# Shaping a minibinder for a bacterial cyclophilin-like domain

The target is a bacterial protein containing a cyclophilin-like domain, and the sequence here may cover only that domain. Its binding site combines short stretches of strand with loops rich in glycine, serine and aromatic residues.

Target sequence: MQITVSTNGVSIAYELNDSTASKELYAQLPMTIEVEDYGGLEKIFYPPNKLATSDTPLVKKANVGTLAYYAPWGDVVMFYKGFGSASGLYELGHAVSGADQITSLSGTIQIEKSGD

Starting minibinder, 88 residues: GEIVRQHFDLEEKTADITLDDEDYTLELTDITDDTATVVITDADGNTASEEVPTDGTPFTITVDGVEFEARLYRKEDIFNLIISVINQ

Co-folded model of the target and the binder:
Amino acid sequence: MQITVSTNGVSIAYELNDSTASKELYAQLPMTIEVEDYGGLEKIFYPPNKLATSDTPLVKKANVGTLAYYAPWGDVVMFYKGFGSASGLYELGHAVSGADQITSLSGTIQIEKSGD
Amino acid sequence: GEIVRQHFDLEEKTADITLDDEDYTLELTDITDDTATVVITDADGNTASEEVPTDGTPFTITVDGVEFEARLYRKEDIFNLIISVINQ
Repeated sequence: MQITVSTNGVSIAYELNDSTASKELYAQLPMTIEVEDYGGLEKIFYPPNKLATSDTPLVKKANVGTLAYYAPWGDVVMFYKGFGSASGLYELGHAVSGADQITSLSGTIQIEKSGD
Repeated sequence: GEIVRQHFDLEEKTADITLDDEDYTLELTDITDDTATVVITDADGNTASEEVPTDGTPFTITVDGVEFEARLYRKEDIFNLIISVINQ
């Protein structure tokens, strides 16, 4: 499963893992949604439906381009900085192109299934 | 430096972390509607604290000459501290 996140000439492609959370995110696409910068590490958005995480791997260490879900807040997290420790995050996938453009995401973004 | 993203809630207000190969204990105390006190204790027992907003406003704390840069975020009763060492 691959998705494309885009706005104003910025485009990022993510490869999703096959977890329940990733399939539930994929099933909600396409979406037009607001993105927020969070903590100087990440861009976040809130999918309209929360994701089930019962068989979804935890993130121990985030890298640039890690895609994660923070279940307590119900947000999808697009990391643009790596860090040495993380808690409470579920891994959804990773960027396969455009990771250097994640910091440029702002305002309204489009999230679509790639290669439909 | 190395960055840590640490989760807290009203039942779990203390966490042990490692930053740049040094161990620290983090604690949230004195939680109000829009602030909390962040307490950092190093491995030698040196402690410093700062009352900070929970809206992500950047702040610094210094423990025994080690300076941390951090942000504290709250949504409902869940907190996330994003923290790193900026000098040694």

Every structure and effect on binding described here is a computed estimate, presumably reasonable but never measured.

At the start, binder strand 1 makes backbone hydrogen bonds with target Gly84, Ser85 and Ser87. Binder strands 7 and 8 face an aromatic patch formed by target Tyr38, Tyr46, Tyr70 and Trp73. Each variant is made from, and compared with, the best design so far, called the working design.

## K75Y+N80Y

Q: Would the K75Y+N80Y variant be preferred over the working design for engaging the target?

A: No, the working design is predicted to bind better. On binder strand 7, Lys75 hydrogen-bonds to target Tyr46 and meets target Trp73 through packing and a backbone hydrogen bond. On strand 8, Asn80 hydrogen-bonds to target Tyr70. With tyrosines at both positions, the binder cannot be placed reliably, and either substitution could be responsible. Both are dropped.

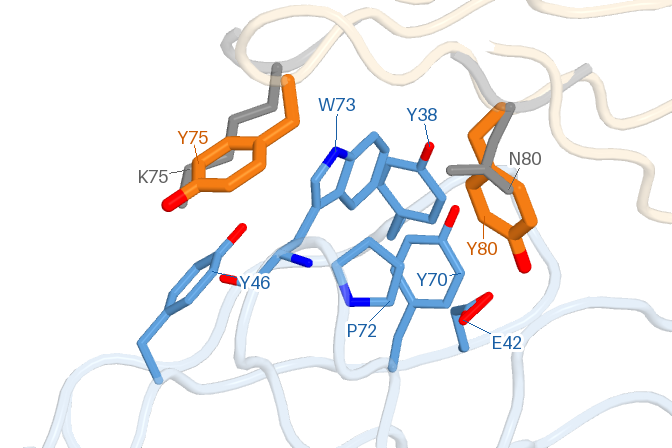
N80Y+K75Y is laid onto the earlier pose near target Tyr46, Tyr70 and Trp73, with old side chains gray, new ones orange and target residues blue. Throughout, dashed lines are the polar contacts of just the one model drawn; some don't hold up in repeat predictions, and the text doesn't count them.

## R5M+F79W

Q: Would you expect R5M+F79W to help this binder engage the target?

A: No, predicted engagement seems unaffected. On binder strand 1, Arg5 forms a salt bridge with target Glu42. Methionine gives that up but keeps the backbone hydrogen bonds and lies against target Phe79, Phe83 and Ala86, so nonpolar contact may compensate. Binder Phe79 only grazes target Tyr70, and tryptophan there finds no lasting partner. The working design stays.

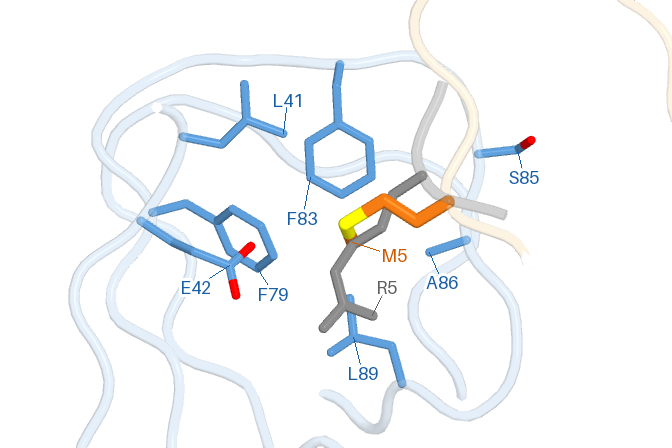
R5M is shown with target Glu42, Phe79, Phe83 and Ala86.

## E2L+R5M+K75S

Q: What is the net effect on binding when the working design receives E2L+R5M+K75S?

A: A predicted net loss, so the variant is set aside. It replaces binder Glu2, which rests against target Gly84, along with the side chains that bond to target Glu42 and Tyr46. No dependable bound arrangement emerges, and the cost cannot be divided among the substitutions.

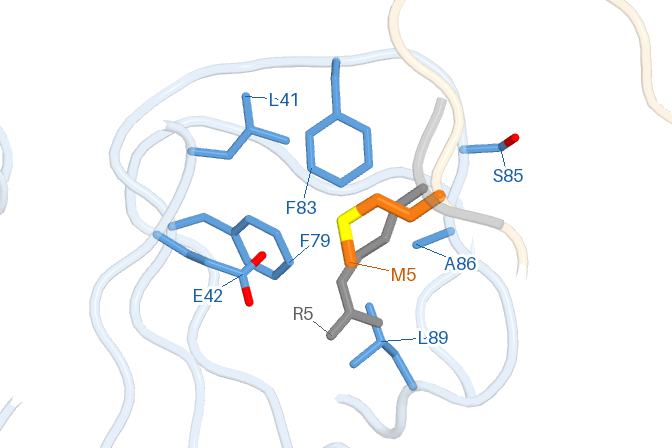
R5M is shown near target Leu41, Glu42, Phe83 and Leu89.

## K75A

Q: Will the target be bound less tightly after K75A?

A: Yes, less tightly in the prediction, and this time the cause is isolated. Alanine can neither reach target Tyr46 nor lay a long chain against target Trp73, and the binder's placement becomes uncertain. Lysine's hydrocarbon stem and polar tip probably help anchor the interface. Binder Lys75 stays.

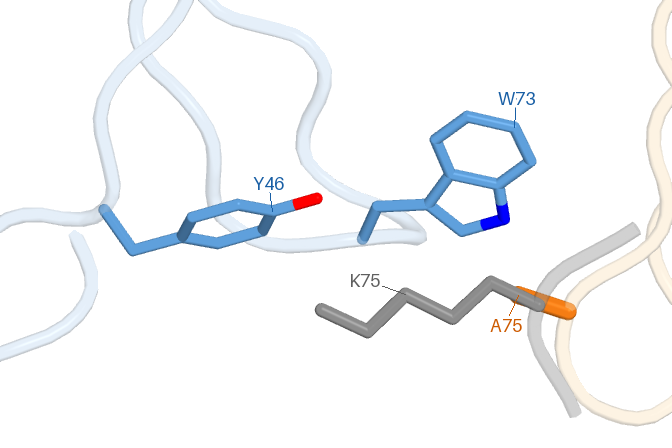
K75A is shown beside target Tyr46 and Trp73.

## E2R+K75W

Q: Is the E2R+K75W variant going to bind the target worse?

A: Yes, it is computed to bind worse and is discarded. Binder position 2 reverses its charge beside target Gly84, while position 75 trades a flexible amine-tipped chain for a rigid ring system. Tryptophan might seem a natural partner for target Tyr46 and Trp73, but no credible complex results.

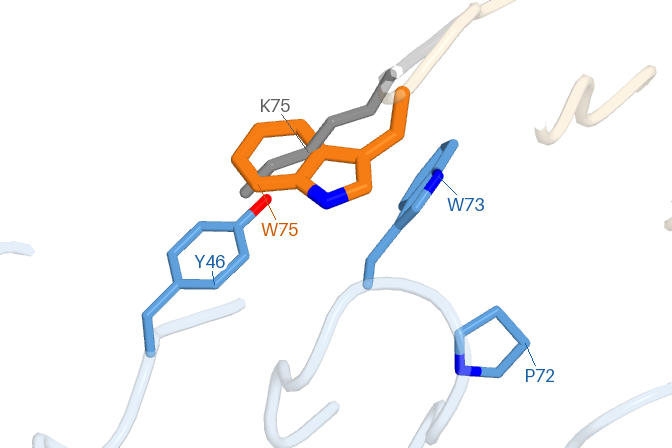
K75W is laid onto the earlier pose beside target Tyr46, Pro72 and Trp73.

## V4I+R74Q+K75H

Q: Would V4I+R74Q+K75H be preferred over the working design?

A: No, the working design is expected to bind better and is retained. Binder Val4 contacts target Ser85, and binder Arg74 only brushes target Trp73; the new contacts are too uncertain to read. Given the alanine result, losing binder Lys75 is the likeliest cause, though it is not isolated here.

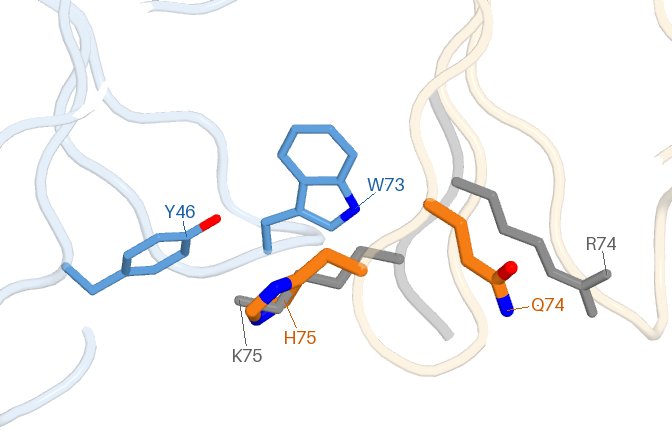
K75H+R74Q is shown with target Tyr46 and Trp73.

## V4S+Y73L

Q: Would you expect V4S+Y73L to help engagement?

A: No, modelled engagement is about the same. Binder Ser4 hydrogen-bonds to target Ser85, where valine simply rests. On binder strand 7, Leu73 gives up tyrosine's hydrogen bond to the target Gly39 backbone, but keeps contact with target Tyr38 and reaches target Trp73. Gains and losses may cancel, and neither substitution is kept.

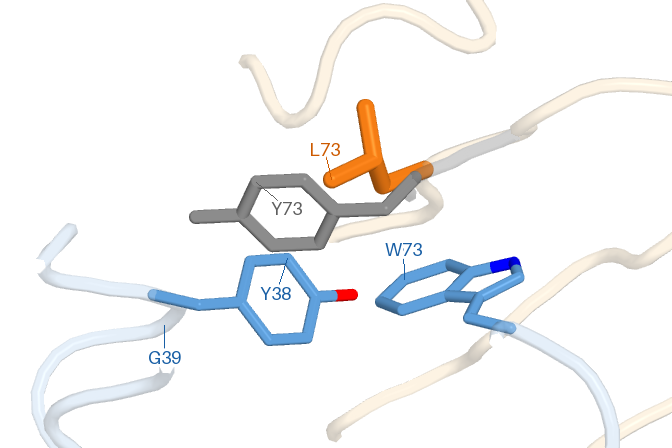
Y73L is shown with target Tyr38, Gly39 and Trp73.

## R5L+K75F

Q: What is the net effect on binding of R5L+K75F?

A: A computed net loss, leaving the working design unchanged. Both binder side chains become nonpolar, unable to form the salt bridge to target Glu42 or the hydrogen bond to target Tyr46, and no convincing binding mode appears. Since an earlier variant tolerates losing binder Arg5, suspicion falls more on position 75.

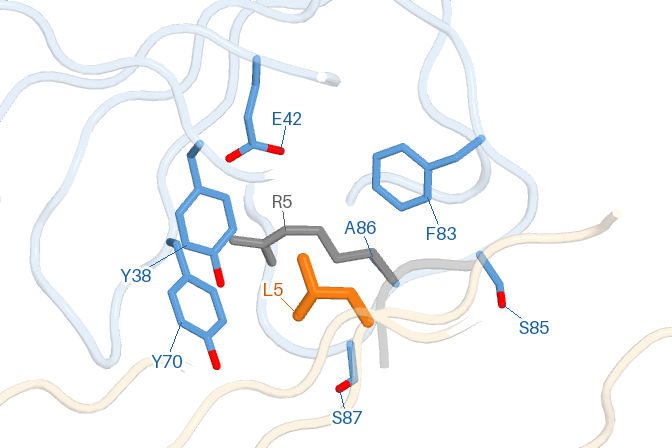
R5L is shown with target Glu42, Tyr70, Phe83 and Ser85.

## R71L+Y73L+N80H

Q: Will the target be bound less tightly after R71L+Y73L+N80H?

A: Yes, weaker binding is predicted, and the variant is dropped. Binder Arg71 and Tyr73 ordinarily cover target Gly39, while binder Asn80 bonds to target Tyr70. Changing them together leaves the complex unsettled even with binder Lys75 intact. Y73L is tolerated alongside V4S, which suggests that the other substitutions, or the combination, are at fault.

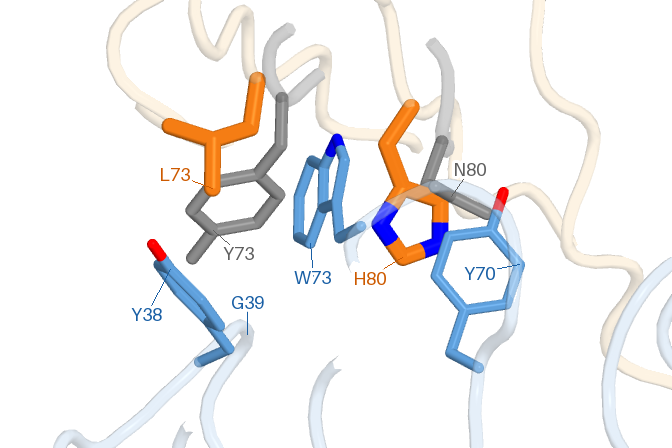
N80H+Y73L is shown with target Tyr38, Gly39, Tyr70 and Trp73.

## N80M

Q: Is the N80M variant going to bind the target worse?

A: No, it is predicted to bind about equally. Binder Met80 loses asparagine's hydrogen bond to target Tyr70 and settles against target Tyr38 and Trp73. A flexible, sulfur-containing chain suits aromatic rings, plausibly enough to repay the lost bond. The working design keeps asparagine.

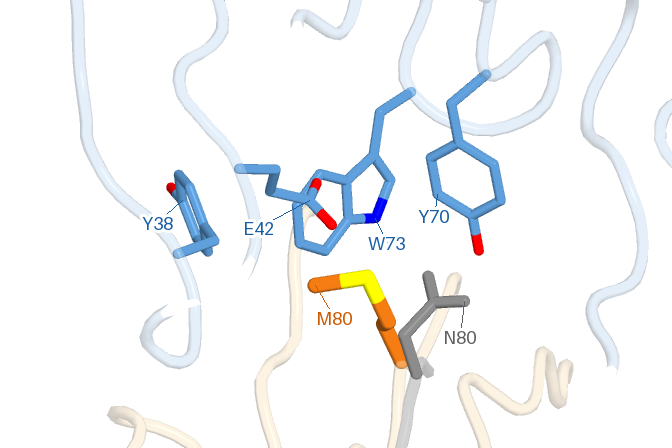
N80M is shown among target Tyr38, Glu42, Tyr70 and Trp73.

## R74E+K75S

Q: Would the R74E+K75S variant be preferred for engaging the target?

A: No, the prediction favors the working design, which stays. Binder strand 7 loses neighboring positive charges near target Trp73, and the variant has no trustworthy placement. Serine can hydrogen-bond, but it is probably too short to take over lysine's link to target Tyr46. R74E may also contribute.

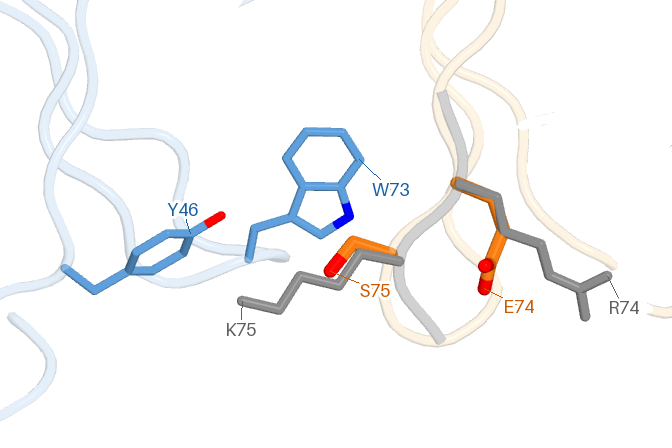
K75S+R74E is laid onto the earlier pose near target Tyr46 and Trp73.

## R71F+N80M

Q: Would you expect R71F+N80M to help this binder engage the target?

A: Yes, it is predicted to help, and it becomes the working design. Binder Phe71 lies against target Gly39, as arginine does, and binder Met80 again meets target Tyr38 and Trp73. Because N80M alone is neutral, the gain points to R71F, at least in this pairing. The contact partners do not explain it, though a flat ring may cover the exposed glycine backbone better.

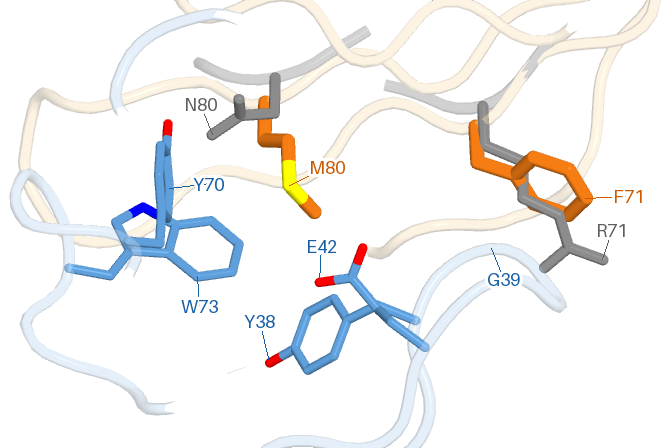
N80M+R71F is shown with target Tyr38, Gly39, Tyr70 and Trp73.

## H7T

Q: What is the net effect on binding when the working design receives H7T?

A: A predicted net gain, so H7T is carried forward. On binder strand 1, His7 bonds to target Tyr70 and Ser87 and leans on target Pro72. Threonine keeps the Tyr70 bond and offers its hydroxyl to the Ser87 backbone. A compact, branched side chain favors strands and may fit this spot more easily. Binder Lys75 also gains contact with target Tyr38.

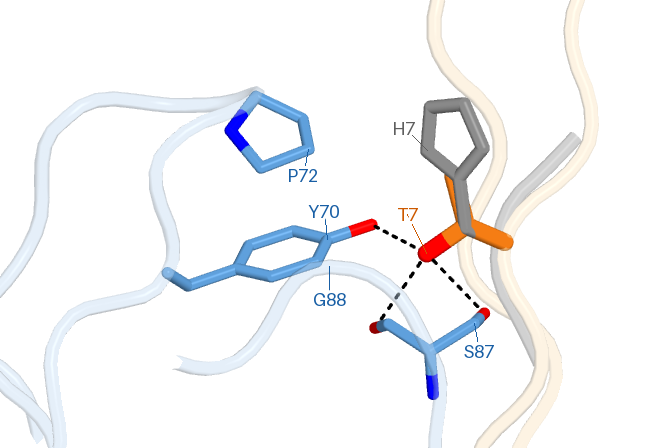
H7T is shown with target Tyr70, Pro72, Ser87 and Gly88.

## R5M+S84E

Q: Will the target be bound less tightly after R5M+S84E?

A: No, tighter binding is predicted, and both substitutions are kept. Binder Met5 exchanges the salt bridge for broader contact with target Glu42, Tyr70, Phe79, Ala86 and Leu89, while its backbone pairs with target Ser85 and Ser87. Position 84, on binder strand 8, has no consistent partner before or after. The contacts suggest that methionine matters more, but no variant tests it alone.

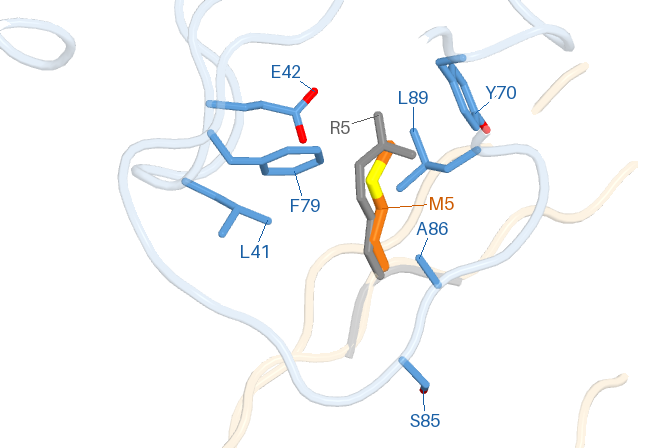
R5M is shown among target Glu42, Tyr70, Phe79, Ala86 and Leu89.

## F79W

Q: Is the F79W variant going to bind the target worse?

A: Yes, modelled binding is worse, so binder Phe79 stays. Phenylalanine only skims target Tyr70, and tryptophan makes no stable contact, so the effect is probably indirect. Although binder Lys75 gains a backbone hydrogen bond to target Trp73, binder Ile3 loses target Phe83, and binder Met5 loses target Tyr70 and Ser87. A similar penalty might mask a benefit from methionine in R5M+F79W.

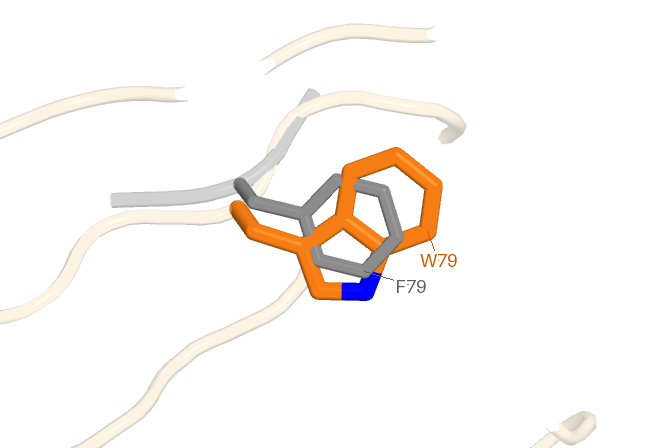
F79W is shown with no target residue close enough to draw.

## E2D+V4D+T18E

Q: Would E2D+V4D+T18E be preferred over the working design?

A: Yes, it is predicted to bind better, and all three substitutions are kept. Their own contacts do not explain why. Binder Asp2 loses a faint contact with target Gly84, binder Asp4 only skirts the loop around target Ser85, much as valine does, and position 18 on binder strand 2 remains unengaged.

Elsewhere, binder Glu84 forms a salt bridge with target Lys81 and binder Met5 reaches target Leu41 and Phe83, while backbone bonds to target Gly84 and Ser85 disappear. The gain may come from this resettling, with no single substitution earning the credit.

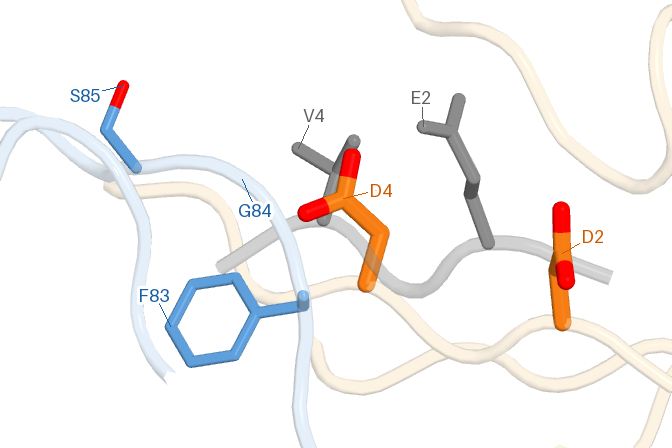
V4D+E2D is shown beside target Phe83, Gly84 and Ser85.

## The resulting design

The best design overall carries E2D+V4D+R5M+H7T+T18E+R71F+N80M+S84E. It is predicted to bind far better than the starting design, and its interface is modelled with confidence.

Final sequence: GDIDMQTFDLEEKTADIELDDEDYTLELTDITDDTATVVITDADGNTASEEVPTDGTPFTITVDGVEFEAFLYRKEDIFMLIIEVINQ

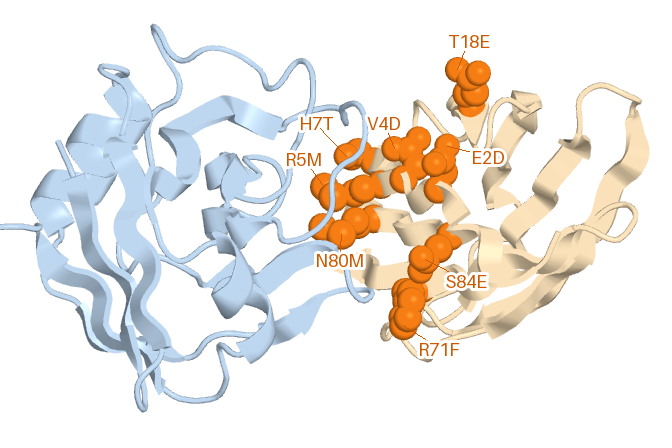
The whole final complex shows the target in pale blue and the binder in pale orange, with side chains that differ from the start as orange spheres.

## What this target wants from a binder

At the aromatic patch, the predictions favor a long side chain with a polar tip at binder position 75. Lysine there ends up hydrogen-bonded to target Tyr38 and lying against target Tyr46 and Trp73. Binder Tyr73, Ile78 and Met80 add hydrophobic surface around that tryptophan, while binder Phe71 and Ile82 cover target Gly39.

Along binder strand 1, they favor nonpolar Ile3 and Met5 against target Leu41, with the flexible methionine also reaching target Tyr70, Phe83 and Leu89. Small, polar threonine suits position 7, bonding to target Tyr70 and Ser87. Acidic residues at binder positions 2, 4 and 18 are favored as a group, and binder Glu84 supplies a partner for target Lys81.

The predictions argue against replacing binder Lys75, since every variant lacking it fares worse, although only alanine is tested alone. They also disfavor R71L+Y73L+N80H as a set, and tryptophan at binder position 79, where extra bulk appears to disturb the interface from outside it.